# A minibinder against a FAS1-like dehydratase domain

The target is a FAS1-like dehydratase domain-containing protein from Actinomycetes, and the sequence may represent just one domain.

Target sequence: MIEALQEAVGWTGPPREDVIERRHLAFYLHAIGATGDEVPPTFTACFLDEPPSLPAAASYGSGWLNGGDRFEYHAPLRVGDVIVSRPRFTGVVEKNGSAGTFALLTFETEFRRPDGELVVRHIGRRIRK

The binder begins as a 63-residue miniprotein: MNKLTVPIAAIIENGPKVLDILLIYEDKMDPKKVFKEGMKETAKVLHEKGEWDFTFKAVLDVD

Modelled complex:
């Protein structure tokens, strides 16, 4: 029911603390044919839940589809950095498509240094149907 | 035949660098796997094009 999703806007998930570990980065870089220790632009995706962990989603549909991802780059990210993040459910709209009714959900996750400096903002759009 | 298509859009704007990604996959693919592999493939494609400069560079006048 869309009302349960609408009422859940403002939900925040548990905070995470993650380290850009040299070993993890090296494995990732090797897998994509890169060398050095430059952090790839989409690396913070490793620290996102997929599918989203929103409990209210269980009340609407049964599956998840991708609806897009945006990454905003505010400060550099380097191997060894500690980043903290917390997903937020910021909006939902119900839509009608050719295959029936679905919900388009928006999640925002800010990746920050422990001192609070914003490094990356992720905006994920996901379809529930 | 299963395909993972990674349309990459770089948006030029007056603020921070932005990367917009739409992962396109067939209905029967696992969303978690598509996301994980799609984001790696995006990084790979950008690397091959010499476009990994989405990390914030403090190149000019940082030193």
């Amino acid at each position: 029911m869309i009302e349960a999703l609408q009422e859940a806007v403002g939900w925040t998930g548990p905070p995470r603390e993650d380290v850009i570990e040299r070993r993890h980065l090296a494995f990732y870089l090797h897998a994509i044919g890169a060398t050095g220790d430059e952090v790839p632009p989409t690396f913070t995706a490793c620290f996102l839940d997929e599918p989203p962990s929103l409990p209210a989603a269980a009340s609407y549909g049964s599956g998840w589809l991708n609806g897009g991802d945006r990454f905003e780059y505010h400060a550099p990210l380097r191997v060894g950095d500690v980043i903290v993040s917390r997903p937020r459910f910021t909006g939902v709209v119900e839509k009608n498509g050719s295959a029936g009714t679905f919900a388009l959900l928006t999640f925002e996750t800010e990746f920050r240094r422990p001192d609070g400096e914003l490094v990356v903002r992720h905006i994920g759009r996901r379809i529930r149907k | 035949m299963n395909k993972l298509t990674v349309p990459i859009a770089a948006i030029i704007e007056n603020g921070p660098k932005v990367l917009d990604i739409l992962l396109i996959y067939e209905d029967k693919m696992d969303p978690k796997k598509v996301f994980k592999e799609g984001m790696k493939e995006t990084a790979k494609v950008l690397h091959e094009k010499g476009e990994w400069d989405f990390t914030f560079k403090a190149v000019l006048d940082v030193d």

The site includes a target strand running from W64 to Y73, helical residues such as Y28, I32 and A45, and loop residues such as P41, T42 and E50. The binder's second strand pairs with the target strand, while its helix lies alongside.

All structures and binding effects described here are predictions, not measurements. Every edit is on the binder, and each mutant is compared with the parent, the best design up to that point.

## The loop after the strand, and the helix

Binder Y25 rests against target L65 and N66 and hydrogen-bonds to the N66 backbone, while binder P31 grazes target E50 and W64. What does Y25->R + P31->E do?

The pair is predicted to weaken binding greatly, leaving no reliable placement on the target. Losing either the aromatic ring or the rigid proline could be responsible.

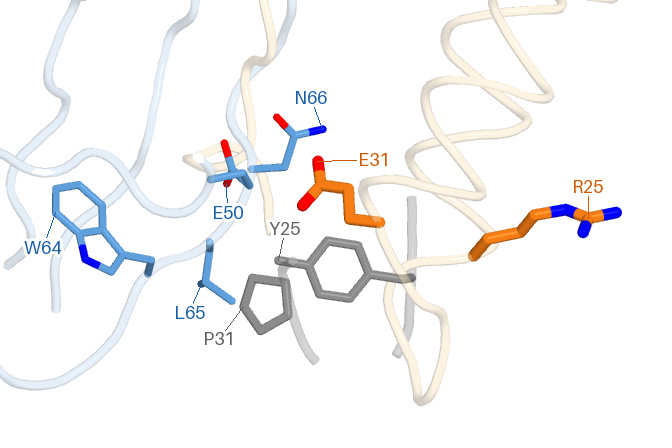
Y25->R + P31->E is overlaid on the parent's pose near target E50, W64, L65 and N66, with old side chains gray, new ones orange and target residues blue. Throughout, dashed lines are the polar contacts of just the one model drawn; the discussion ignores those that don't recur across predictions.

What about Y25->R alone, changing only the residue against target L65 and N66?

Predicted binding again weakens drastically, and the binder's position is uncertain. This edit is therefore sufficient for the loss, probably because flexible, charged arginine cannot reproduce tyrosine's flat packing surface.

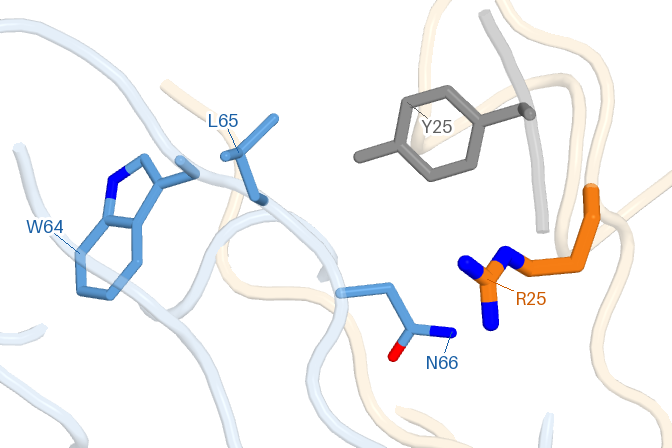
Y25->R is overlaid near target W64, L65 and N66.

Binder E37, in the helix, has no lasting contact with the target. How does E37->K fare?

It is predicted to weaken binding severely, and no dependable complex emerges. The contacts do not explain this, though charge reversal might disturb the binder's own fold.

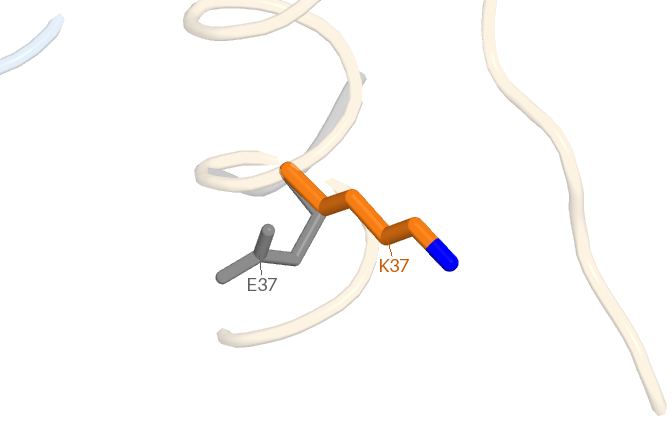
E37->K is shown with no target residue close enough to draw.

## The paired strand and its neighbors

Binder K17 pairs backbones with target Y73, binder D20 forms a salt bridge with target R70, and binder W52 covers target L29, I32, A34, E38, P40 and P41. What follows from K17->S + D20->N + W52->Y?

A large weakening is predicted, with no clear binding position. Asparagine lacks the charge for a salt bridge and tyrosine covers less than tryptophan, but the edits' effects cannot be separated.

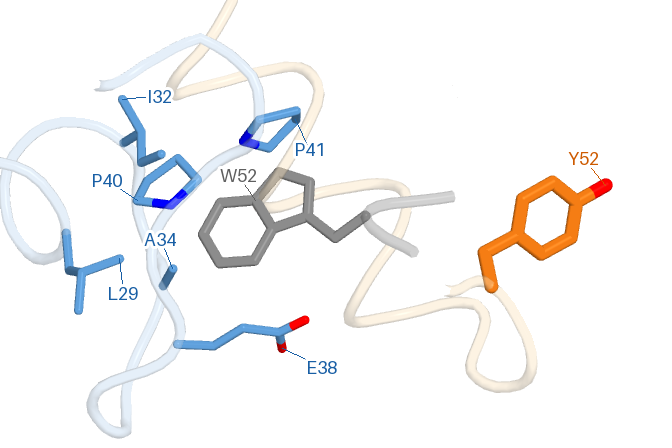
W52->Y is overlaid near target L29, I32, A34, E38, P40 and P41.

What happens with D20->Y + P31->A, replacing the partner of target R70 and the proline beside target E50 and W64?

This mutant is predicted to weaken binding greatly and cannot be placed with confidence. Like the previous one, it removes the negative charge facing target R70, a plausible cause, although the proline edit may also contribute.

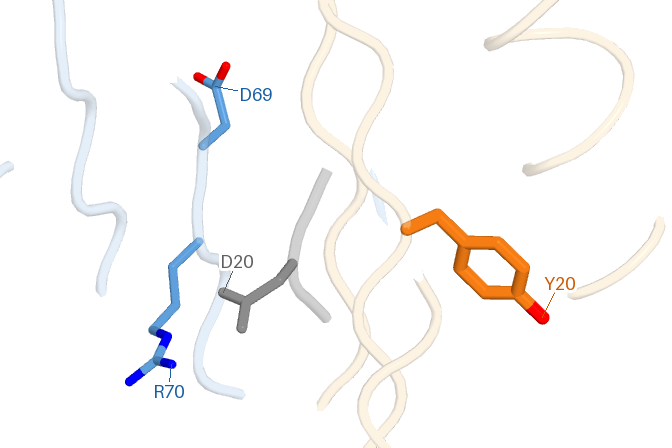
D20->Y is overlaid near target D69 and R70.

Binder L22 lies against target G67. What is the effect of L22->W?

Modelled binding weakens sharply, and the pose becomes unreliable. Glycine leaves the target's backbone exposed, but tryptophan's double ring may be too bulky for the space above it.

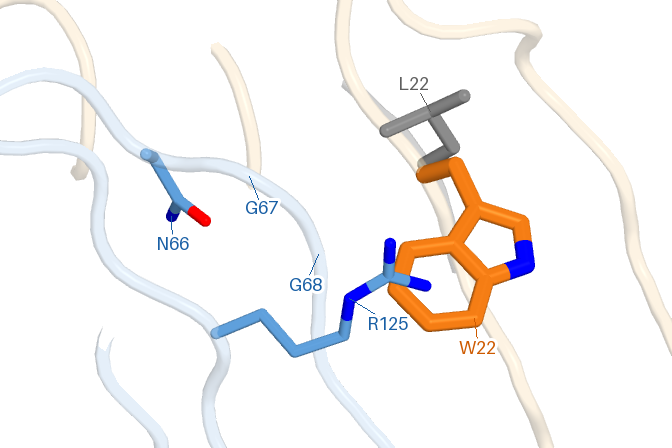
L22->W appears with target N66, G67, G68 and R125.

## The flanks of the site

Binder D27 sits in a loop without a steady target partner. What does D27->E do?

The edit is predicted to strengthen binding, and this mutant becomes the parent. E27 packs against target L65 and forms a salt bridge with target K129, so the extra methylene probably brings the same charge within reach. Elsewhere, binder F35 gains contact with target D69, and binder L22 loses target G67.

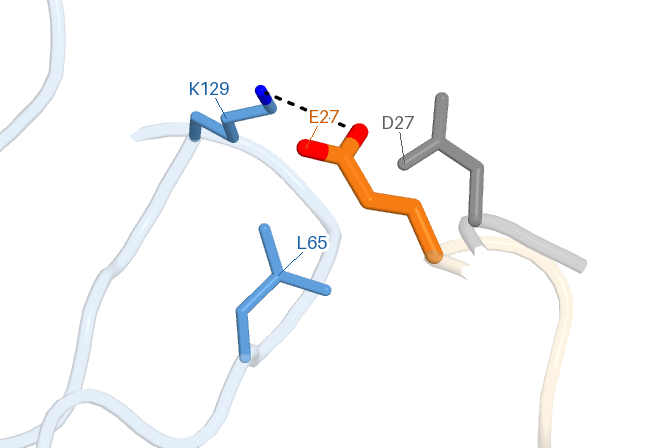
D27->E appears with target L65 and K129.

Binder P16 touches target H74, and binder K40 lies against target Y28. How does P16->I + K40->L compare?

Predicted binding strengthens, and both edits are kept. I16 still touches target H74, while L40 meets target I32 as well as Y28. Leucine plausibly suits this nonpolar patch, and isoleucine favors strands more than proline does, but neither is tested alone. Binder E13 also gains a salt bridge with target R70, while binder W52 gives up target L29 and A34.

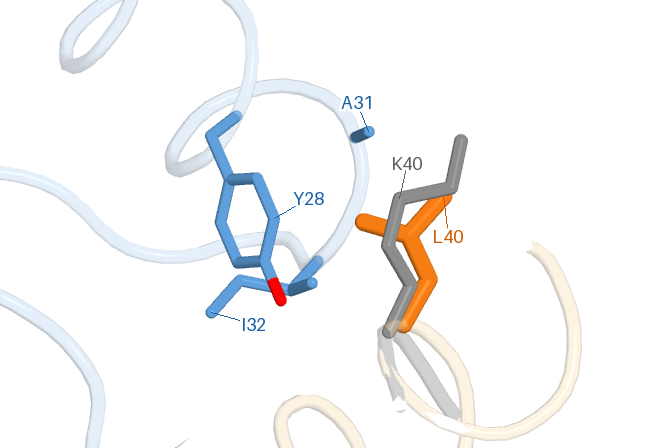
K40->L appears with target Y28, A31 and I32.

## Around the target's aromatic residues

Binder V18 touches target R70, binder L19 pairs backbones with target F71 and packs against F71 and Y73, and binder K32 touches target E50. What comes of V18->Y + L19->E + K32->H?

The combination is predicted to weaken binding drastically, with no settled pose. A charged glutamate against aromatic rings is a likely liability, though the other edits may share the blame.

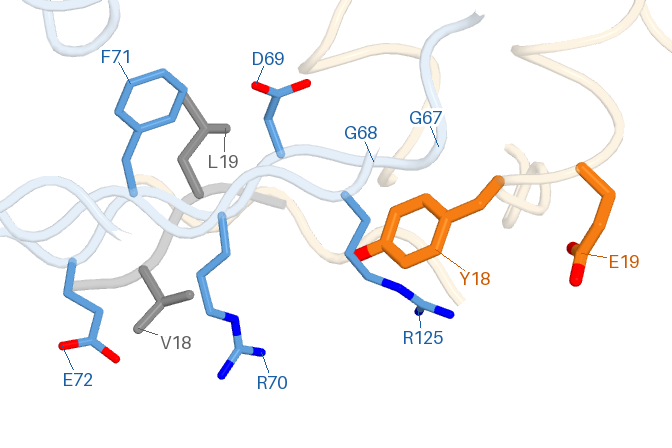
V18->Y and L19->E are overlaid near the target strand from G67 to E72, and R125.

What about L19->M + K44->E, which changes the leucine against target F71 and Y73 and the lysine against target I32?

Here too the computed binding is far weaker and the placement uncertain. Methionine is nonpolar, so leucine's particular shape may matter, or the charge reversal in the helix may be the cause.

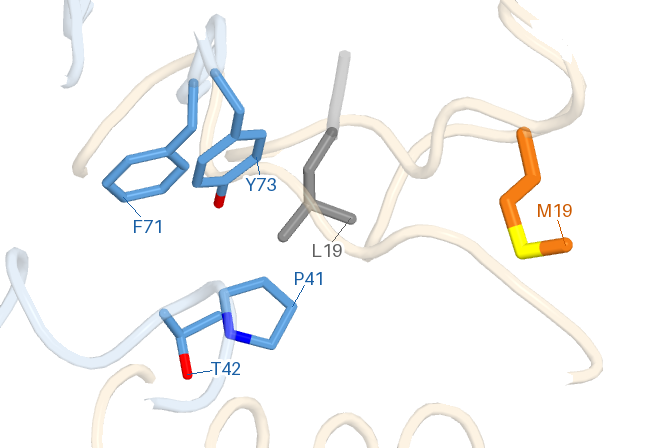
L19->M is overlaid near target P41, T42, F71 and Y73.

Binder I21 pairs backbones with target D69 and packs against target F71, while binder T42 touches the target's own T42. What does I21->V + T42->V do?

Predicted binding is essentially unchanged, so the parent stays. V21 keeps the backbone hydrogen bond but no longer reaches target F71, and V42 still touches target T42. Both edits preserve a beta-branched shape, which may explain the tolerance.

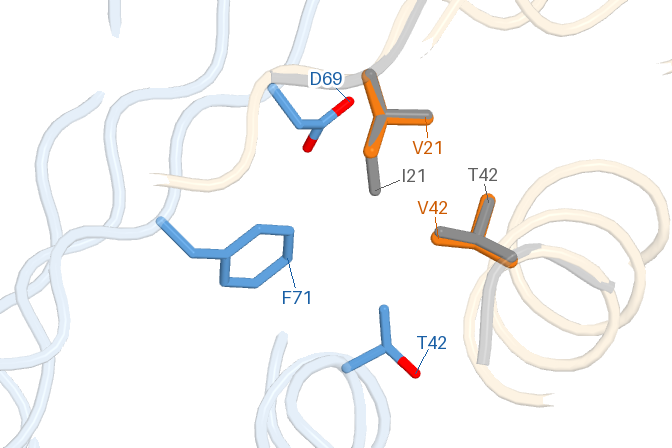
I21->V + T42->V appears with target T42, D69 and F71.

Binder Y25 still contacts target L65 and N66. Binder W52 now lies against target I32, E38, P40 and P41, with a hydrogen bond to E38. How does Y25->V + W52->G fare?

It is predicted to weaken binding greatly, and no convincing pose remains. Removing both aromatic side chains probably costs substantial packing, although their separate shares are unknown.

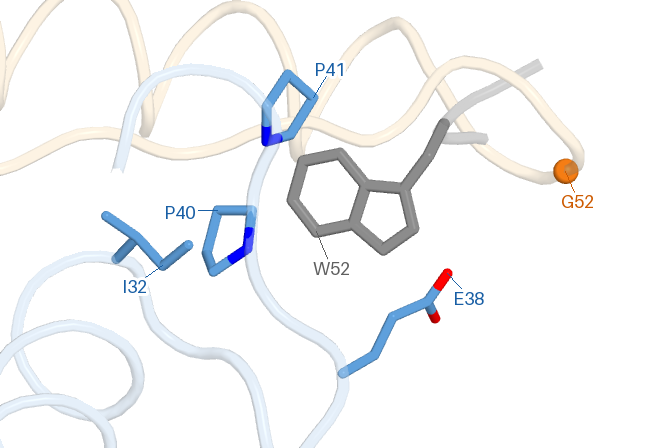
W52->G is overlaid near target I32, E38, P40 and P41.

## Along the length of the strand

Binder L22 is again touching target G67, and binder E41 has no regular target contact. What follows from L22->H + E41->Y?

Together they are predicted to strengthen binding, giving a new parent. H22 lies across target G67 and G68, while Y41 makes no steady contact. A compact ring may fit these glycines where tryptophan does not, but Y41 could help indirectly. Binder I16, A43 and W52 gain contacts with target E72, Y28 and Y73 respectively, while binder L19 loses target Y73 and binder W52 loses target E38.

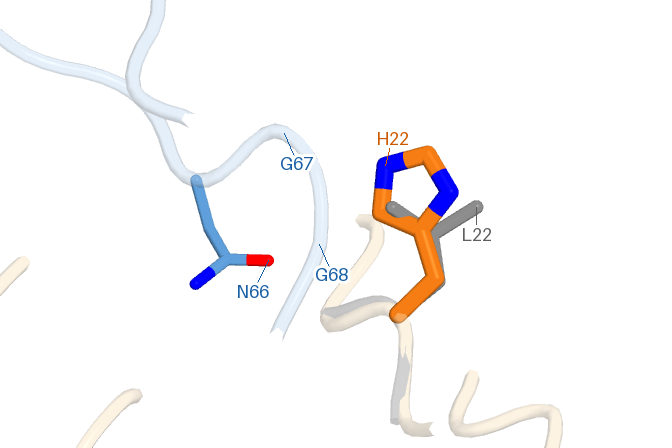
L22->H appears with target N66, G67 and G68.

Binder I16 touches target E72 and H74, binder K17 pairs with and packs against target Y73, and binder I21 contacts target D69 and F71. What does I16->L + K17->W + I21->E do?

Binding is predicted to weaken substantially. L16 only brushes target Y73, W17 touches it without the backbone hydrogen bond, and E21 holds no steady contact. The strand pairing seems to come apart, perhaps partly because glutamate is unwelcome near target D69 and F71.

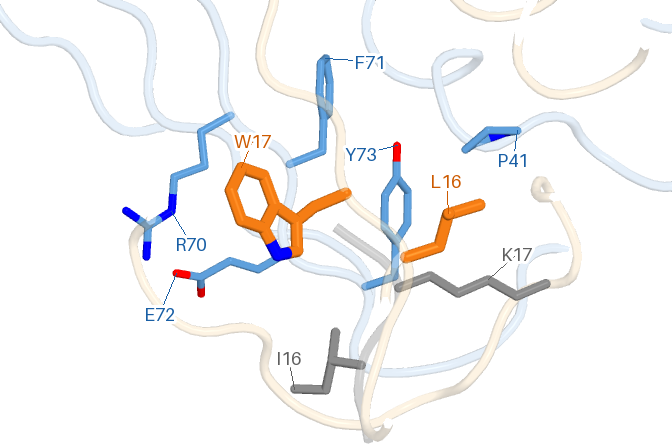
I16->L and K17->W appear near target P41 and R70 to Y73, with the parent overlaid on the mutant's pose.

What is the effect of I21->V + P31->A, where the isoleucine contacts target D69 and F71 and the proline just grazes target W64?

The prediction is much weaker binding. The binder shifts, neither new residue keeps a steady contact, and binder H22 loses target G68. Since I21->V is tolerated in an earlier mutant, suspicion falls on P31->A. Proline may shape the start of the helix, though the parents differ and this edit is never isolated.

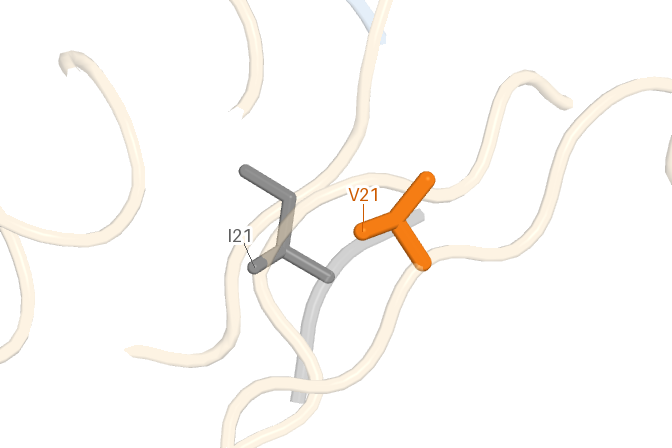
I21->V is shown with the parent overlaid on the mutant's pose and no target residue close enough to draw.

Binder E13 forms a salt bridge with target R70, and binder I21 still meets target D69 and F71. How does E13->R + I21->N compare?

This pair is predicted to weaken binding severely, leaving the pose undetermined. Arginine may repel target R70, and polar asparagine is a poor strand former, so either could account for it.

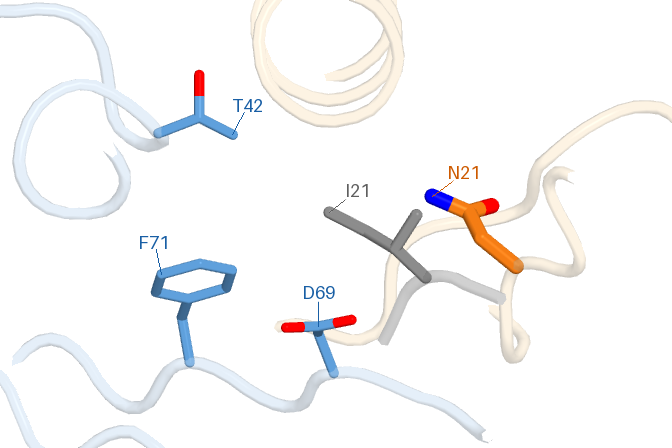
I21->N is overlaid near target T42, D69 and F71.

What happens with V18->N + L19->F, replacing the valine against target R70 and the leucine that pairs with and packs against target F71?

Computed binding weakens greatly, with no trustworthy placement. Asparagine may destabilize the strand, or phenylalanine may crowd its neighbors.

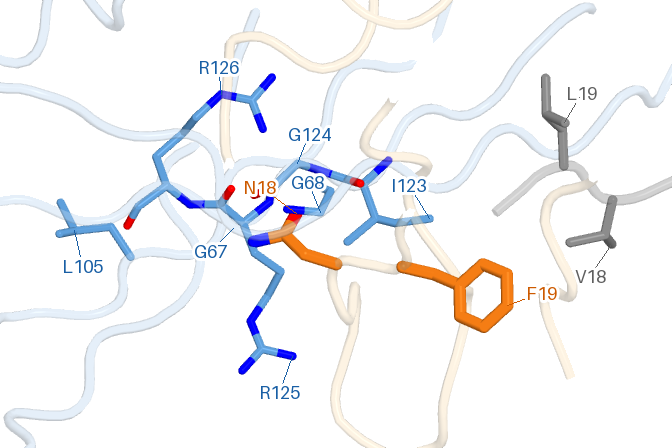
V18->N and L19->F are overlaid near target G67, G68, L105 and I123 to R126.

Binder A9 and K36 have no steady target contacts, while binder I21 contacts target D69 and F71. What does A9->K + I21->V + K36->R do?

The combination is predicted to strengthen binding and is kept. V21 retains the backbone bond to target D69 without packing against F71, and neither K9 nor R36 engages the target steadily. The contacts leave the gain unexplained.

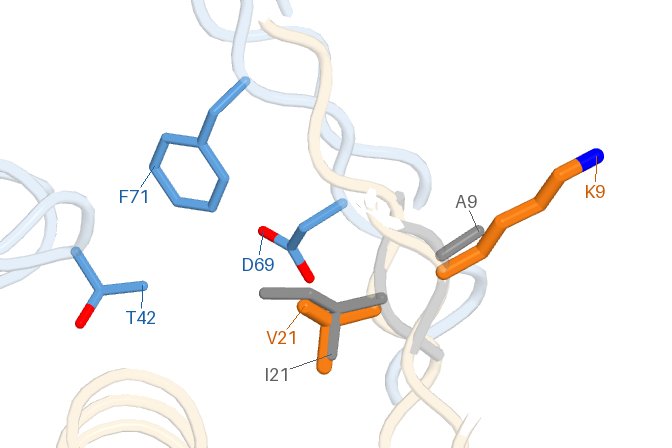
A9->K and I21->V are shown with target T42, D69 and F71.

## The interface as a whole

That last mutant is the best overall, with a confidently modelled interface and far stronger predicted binding than the start. It carries A9->K + P16->I + I21->V + L22->H + D27->E + K36->R + K40->L + E41->Y.

Its sequence: MNKLTVPIKAIIENGIKVLDVHLIYEEKMDPKKVFREGMLYTAKVLHEKGEWDFTFKAVLDVD

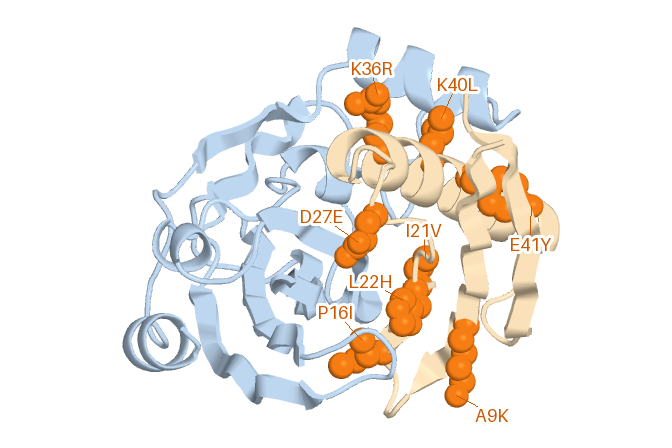
The final complex shows the target in pale blue, the binder in pale orange and the side chains that differ from the start as orange spheres.

The predictions favor a binder strand whose positions 17, 19 and 21 pair backbones with target Y73, F71 and D69. Leucine suits position 19, and isoleucine or valine suits 21. Acidic residues at binder 13 and 20 complement target R70, and histidine at 22 fits over target G67 and G68. In the following loop, binder Y25 covers target L65 and N66, and glutamate at 27 reaches target K129.

Beside the strand, the favored surface is largely nonpolar. Binder F35 and M39 lie around target A45, binder L40 and A43 meet target Y28 and I32, and binder L46 and W52 rest on target P41.

The clearest things to avoid, each predicted to weaken binding on its own, are arginine at binder 25, tryptophan at 22 and lysine at 37. Combined edits also argue, less firmly, against replacing binder L19, P31 or W52, putting a polar residue at 21, or removing the acids that face target R70.